# Side-chain swaps in a nanobody against phosphoenolpyruvate--glycerone phosphotransferase

The target is phosphoenolpyruvate--glycerone phosphotransferase from Eubacteriales.

Target sequence: MAEALSKQYFINVIKDLIPWSEARKEYFTDLDSAIGDGDHGMNLSIGFREVGAHVDEWSAESVASFYKKVGKALLDKVGGSAGPLYGSFFMKFGVPIKQKGSDEGASFDEFVEMMDKAVAIIQKRGKSTIGEKTMNDTLMPAFDALKAAHDAGDDIKTAMGKAVEAGKAGLESTRDMIATKGRAMRLGERAIGHLDPGAASTAEMLEIFYKNMPDA

Starting nanobody, numbered sequentially along the chain: QVQLQESGGGLVQPGSSLRLSCAASGFTFSNYYMHWVRQAPGKGPEWVSIISAIYGQTNYATSVKGRFSISRDNPSKTLYLQMNSLRPEDSAVYYCARDRPGGPRVPRNGNFDYRGQGTQVTVSS

Modelled complex:
Amino acid sequence: MAEALSKQYFINVIKDLIPWSEARKEYFTDLDSAIGDGDHGMNLSIGFREVGAHVDEWSAESVASFYKKVGKALLDKVGGSAGPLYGSFFMKFGVPIKQKGSDEGASFDEFVEMMDKAVAIIQKRGKSTIGEKTMNDTLMPAFDALKAAHDAGDDIKTAMGKAVEAGKAGLESTRDMIATKGRAMRLGERAIGHLDPGAASTAEMLEIFYKNMPDA
Amino acid sequence: QVQLQESGGGLVQPGSSLRLSCAASGFTFSNYYMHWVRQAPGKGPEWVSIISAIYGQTNYATSVKGRFSISRDNPSKTLYLQMNSLRPEDSAVYYCARDRPGGPRVPRNGNFDYRGQGTQVTVSS
């Protein structure tokens, strides 16, 4: 399959996530303060600071190895539920391309598989489904839109744009949800009116994946 | 051109099971989240269950969780609802409904642009 995304694309995504985590730290923490512990943005920034300390060294490795190290850093450094979920996302993301050489990227088919693996592990580790006010409420519609656009013959950037828009719609739908996971579930109906912080950070992460894609 | 046709309803005793089917045509079934919605006489629509388009994640209204199971078969363009341990309060017309492209609605939303004619389920002793 022809390469659609270079190794440099995957490096650029991680390099953009690092300053993003600092820039958006207070916003995600404010969302989390409404329904949770008030630390989601702080937790992500701690994890991505660790990534930033090693990104130049790790990015010399294959995409799969690089993303696995990113995921492990997030798993080890990020507190709360965000650590296991974000860590697992990145650790599993590279699995479909683990046999590729250190200078290789991914085809569009492979990128869909990479997103599939990441979505699958979030469902498994989070023990969650759609409608429970979690990051899964962004990821599931985003993946389904990506897969549908891929199967319809869209180019990768168009398909990822549709995934981002579906993810944003999923995020917005969390505003009307009662949480069944985490600290927010103690709020019951008081959770209504507030966005899920994990869904919000995930929507912005997907946009960074999109923005780094080459123009068609 | 969108068509949804429900079947499998009937009159059963409390504690019984039923399996509803919904045949879909006129659209790319695998692109859409699908729902079951029910409407009892004199009441507004009540959302029952959702299933995602491809991945197959599901969720349920609290009133049916643990008793009902939604599933789909994308090659045959068919949606299902397995209803176990039926109660008199489950009596309603059951509709399958198509969600918007790209995302789920809030679970309690019973208003959809596309639904079928419905199938009657009556649970009575």

All structures and binding outcomes described here are computed, not measured.

## I54->V

The I54->V swap in CDR2 weakens the modelled interaction, so the starting design remains the baseline. Binder I54 rests against target K147, whereas the mutant cannot be placed reliably on the target. Valine is one carbon smaller and may reach the lysine less well in this arrangement.

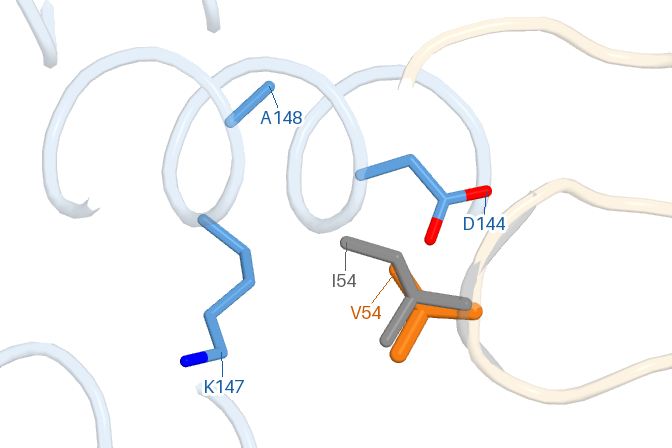
I54->V, with the old side chain in gray, the new one in orange, and target D144, K147 and A148 in blue. Only one of the repeated predictions is pictured each time, with dashes for its possible hydrogen bonds; the description keeps to bonds found in a majority of the models.

## N111->D

N111->D in CDR3 is expected to hurt and is not kept. Binder N111 has no lasting contact with the target, yet adding a negative charge here leaves the binding mode uncertain. The contacts do not explain the loss.

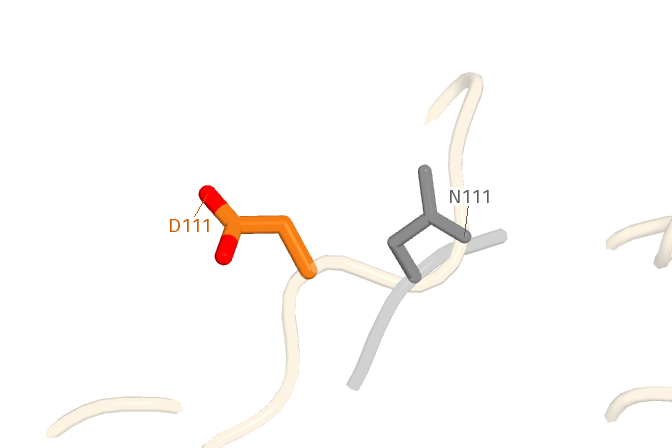
N111->D, with no target residue close enough to be drawn.

## R100->Y

With R100->Y, the modelled interaction gets much weaker, and the baseline stands. Binder R100 makes no persistent target contact, and the mutant has no dependable placement. The arginine may support the shape of CDR3, although the contacts cannot establish this.

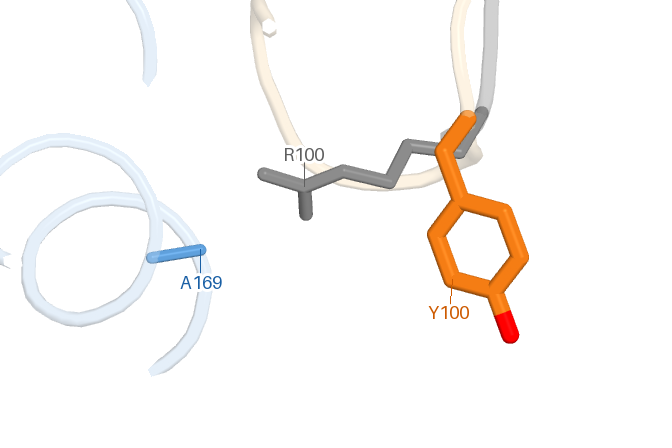
R100->Y, shown with target A169.

## Y55->N

The Y55->N mutant has a weaker modelled interaction and is set aside. In CDR2, binder Y55 covers a hydrophobic patch formed by target V119, A120, M140 and F143. The mutant's placement is unresolved, plausibly because a short, polar amide cannot replace the ring's packing.

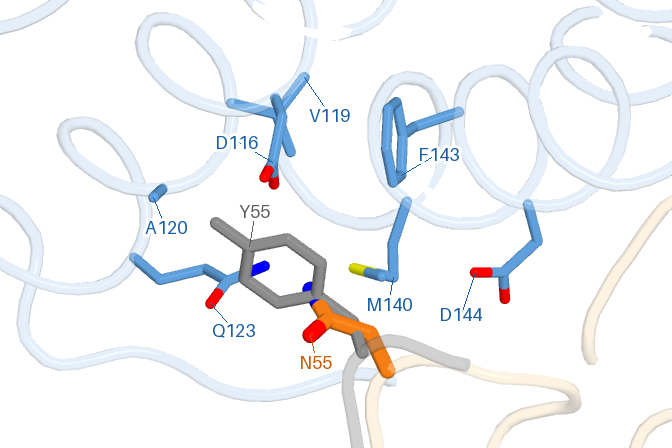
Y55->N, with target residues including V119, A120, M140 and F143.

## G103->R

G103->R in CDR3 leaves the modelled interaction essentially unchanged and is not adopted. The glycine only grazes target P141, and the arginine only grazes target A169. Binder I54 gains packing against target D144 as binder Y33 loses it, and binder V106 meets target G131. Position 103 appears peripheral, with room for a large side chain.

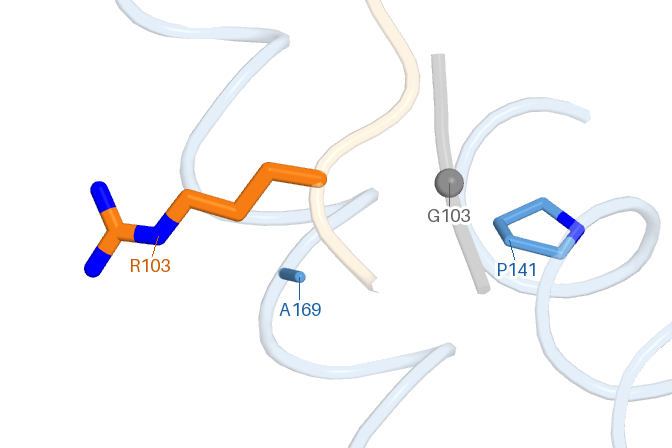
G103->R, shown with target P141 and A169.

## Y55->L

Y55->L is expected to hurt substantially, so tyrosine stays. Its contacts with target V119, A120, M140 and F143 give way to an ill-defined complex. Leucine is nonpolar but shorter and branched, which suggests that hydrophobicity alone is insufficient here.

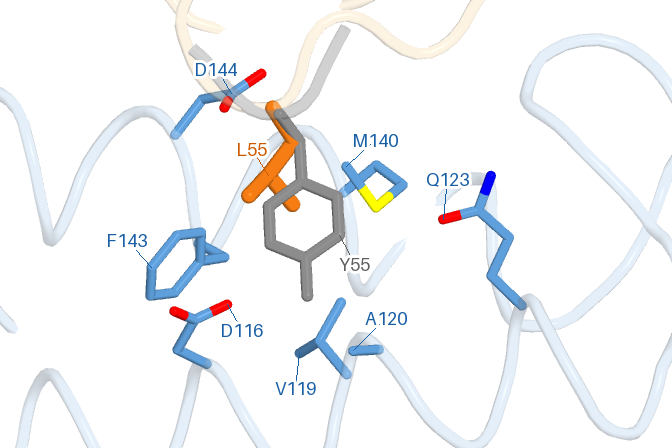
Y55->L beside target V119, A120, M140 and F143.

## Q57->M

The modelled interaction gets weaker with Q57->M in CDR2, and the swap is dropped. Binder Q57 hydrogen-bonds to target Q123, N136 and the I130 backbone while lying against Q123, I130 and M140. Methionine has a similar length but lacks the amide that makes those bonds, which may be why the mutant has no clear placement.

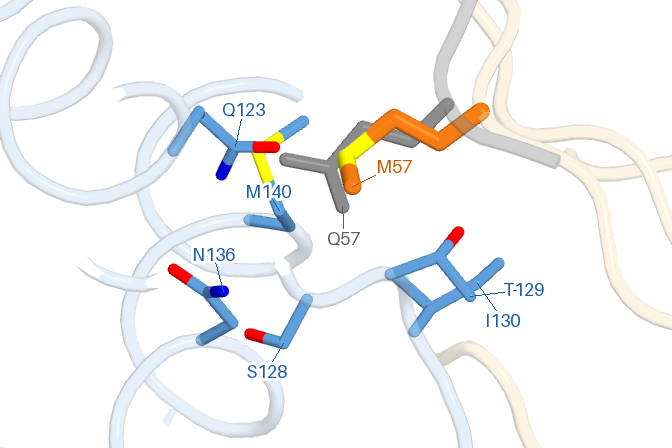
Q57->M, with target residues including Q123, I130, N136 and M140.

## Y55->I

Y55->I is expected to hurt, leaving the baseline unchanged. No reliable complex emerges once the tyrosine lying over target M140 and F143 is replaced. Like asparagine and leucine, isoleucine is shorter than tyrosine, so insufficient reach is a plausible shared cause.

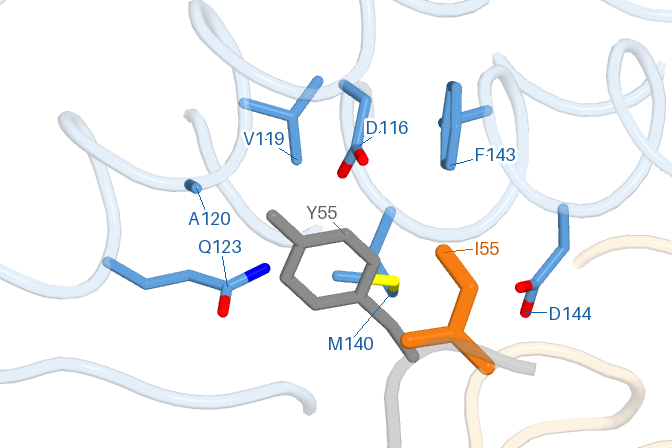
Y55->I near target V119, A120, M140 and F143.

## Q57->Y

Q57->Y strengthens the modelled interaction, and this mutant becomes the baseline. Binder Y57 gives up the glutamine's hydrogen bonds and lies against target M140 and F143. A broad, rigid ring may cover this nonpolar surface well enough to repay the lost bonds, as flexible methionine apparently does not.

Neighboring contacts also shift. Binder S52 leaves target M140 and gains a hydrogen bond to target D144, while binder Y33 loses both its bond and its packing with that aspartate.

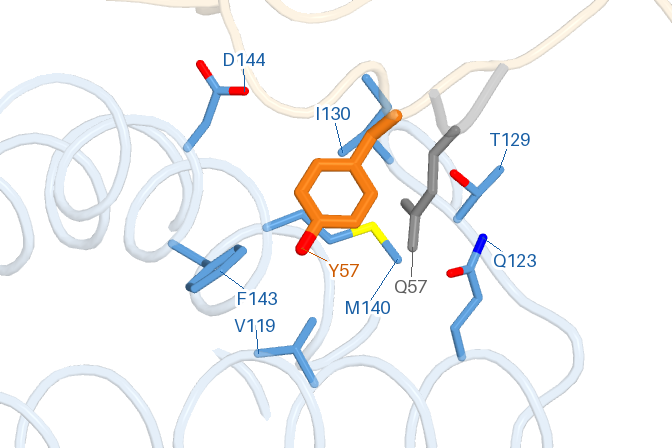
Q57->Y, with target residues including Q123, I130, M140 and F143.

## I54->V

Made alongside Y57, I54->V is expected to help and is carried forward. In this baseline, binder I54 touches target K147 and A148, and its backbone hydrogen-bonds to target D144. Valine keeps all but the K147 contact, and binder S52 and Y55 gain packing against D144.

The smaller side chain may let CDR2 settle closer to the target helix. Because the same swap is predicted to hurt the starting design, its value appears to depend on residue 57.

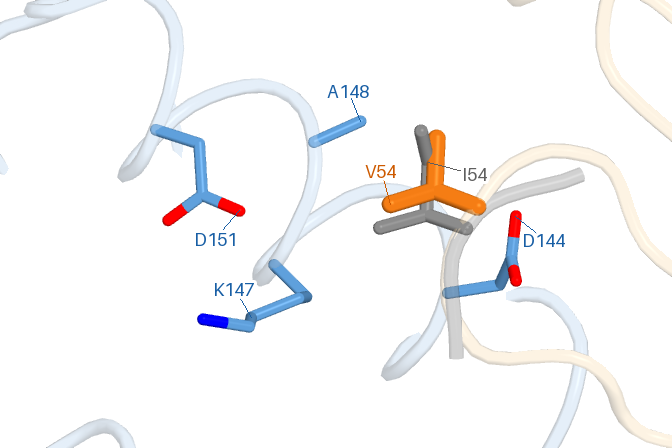
I54->V, shown with target D144, K147, A148 and D151.

## S52->G

S52->G in CDR2 makes the modelled interaction far weaker, so serine is retained. Binder S52 hydrogen-bonds to target D144 and sits against it, whereas glycine, lacking the hydroxyl, hardly reaches it. Binder Y55 and Y57 also lose packing against target D144 and F143, respectively. Binder Y33 regains its D144 contacts, evidently without compensating.

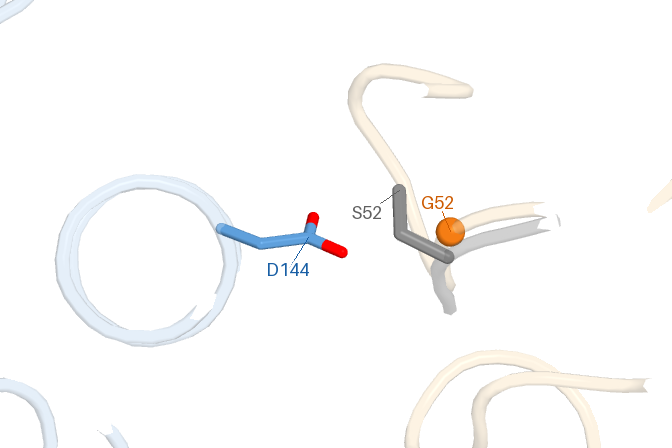
S52->G beside target D144.

## Y57->L

The Y57->L swap is expected to hurt greatly and is discarded. In the baseline, binder Y57 spans target M140, F143 and D144, but the mutant has no trustworthy placement. Leucine probably lacks the length and flat face needed to cover that surface.

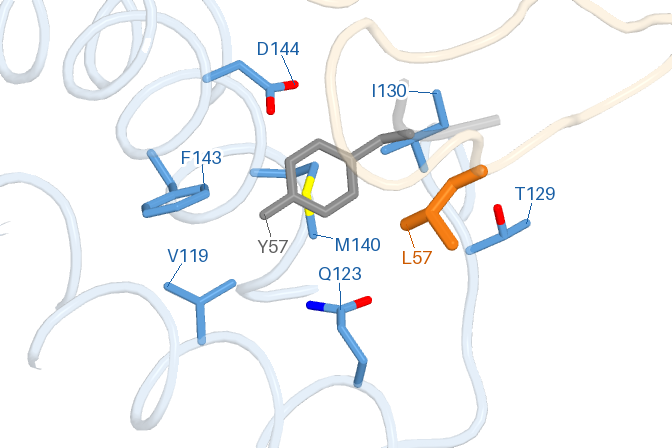
Y57->L, with target residues including M140, F143 and D144.

## Y57->E

Y57->E sharply weakens the modelled interaction, and the baseline holds. The ring's contacts with target M140, F143 and D144 have no clear successors, since the binding mode is uncertain. In the baseline geometry, glutamate would put a negative charge beside nonpolar residues and an aspartate, both likely unfavorable neighbors.

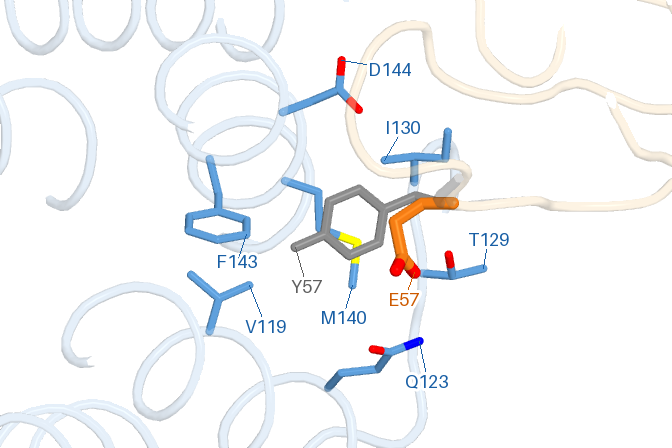
Y57->E laid onto the earlier design's pose, with target residues including M140, F143 and D144.

## Y55->R

With Y55->R, the modelled interaction gets stronger, giving a new baseline. Before the swap, binder Y55 hydrogen-bonds to target D116, lies against target F143 and D144, and bonds to D144 through its backbone. Arginine preserves the F143 and D144 contacts and rests against D116 in a salt bridge. Binder V54 and Y57 also gain contacts with target K147 and V119, respectively.

Arginine seems to suit this site because its long stem packs while its positive tip reaches the carboxylate. The shorter replacements, tested on the starting design, offer neither that reach nor that charge.

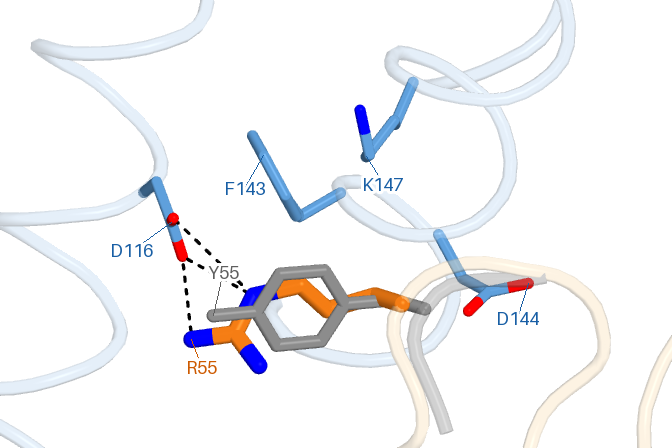
Y55->R, shown with target D116, F143, D144 and K147.

## S52->D

S52->D is expected to hurt severely and is not adopted. The hydroxyl that bonds to target D144 becomes a carboxylate, and the nanobody can no longer be positioned with confidence. Repulsion between the two aspartates probably compounds the loss of the hydrogen bond.

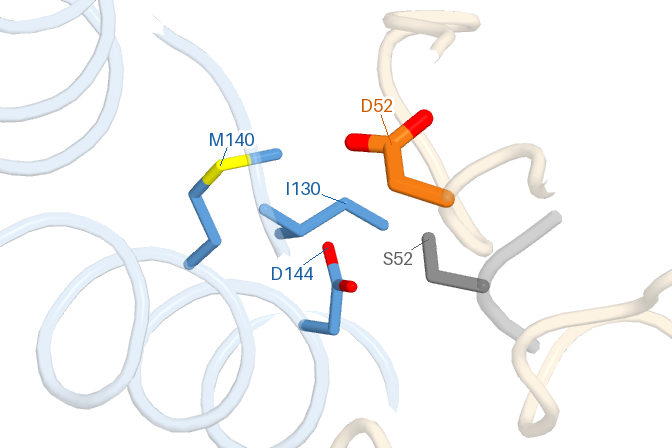
S52->D near target I130, M140 and D144.

## R55->W

The modelled interaction gets much weaker with R55->W, so arginine stays. Tryptophan still touches target D116, F143 and D144 and keeps the backbone bond to D144. It also reaches target K147, a contact that binder V54 loses. The D116 salt bridge disappears, suggesting that bulk cannot replace the polar link that arginine or tyrosine provides.

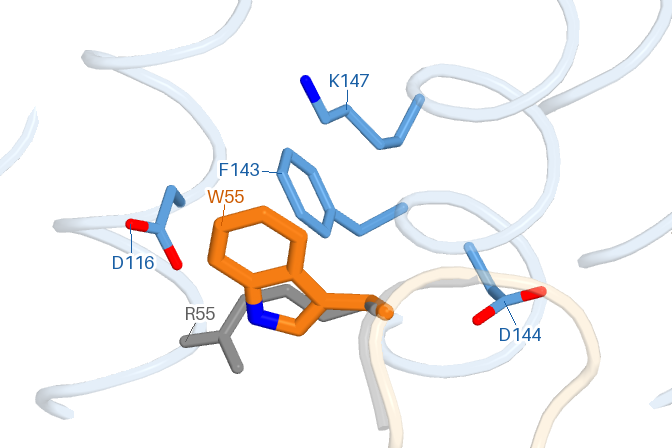
R55->W, shown with target D116, F143, D144 and K147.

## The resulting design

The best design combines Q57->Y, I54->V and Y55->R, all in CDR2. Its modelled interaction is much stronger than that of the starting nanobody, and its interface is confidently predicted.

Final sequence: QVQLQESGGGLVQPGSSLRLSCAASGFTFSNYYMHWVRQAPGKGPEWVSIISAVRGYTNYATSVKGRFSISRDNPSKTLYLQMNSLRPEDSAVYYCARDRPGGPRVPRNGNFDYRGQGTQVTVSS

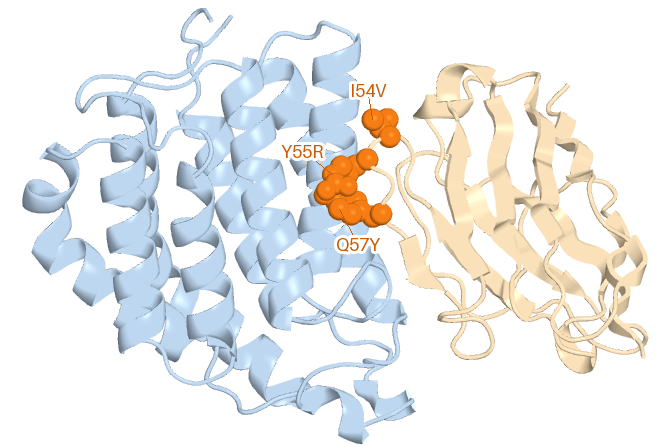
The whole final complex, with the target in pale blue, the binder in pale orange, and side chains that differ from the start as orange spheres.

## What the predictions favor

The predictions favor a CDR2 gathered around target D144, which takes hydrogen bonds from binder S52 and the backbones of A53, V54 and R55. Position 52 prefers a small hydroxyl side chain. Position 55 does best with a long, positive one that reaches target D116, and position 57 with a tyrosine ring over target V119, M140 and F143. At position 54, valine is preferred to isoleucine only once Y57 is present.

Around this core, binder I50, T58 and N59 engage the target loop from T129 to E132, while binder P104, V106 and R108 together cover target G131, P141, D176 and M177. No swap tests these positions, so their preferences remain open.

The predictions argue against glycine or aspartate at binder position 52, shorter side chains or tryptophan at 55, and methionine, leucine or glutamate at 57. They also favor keeping binder R100 and N111, a reminder that residues without steady target contacts are not necessarily free to change.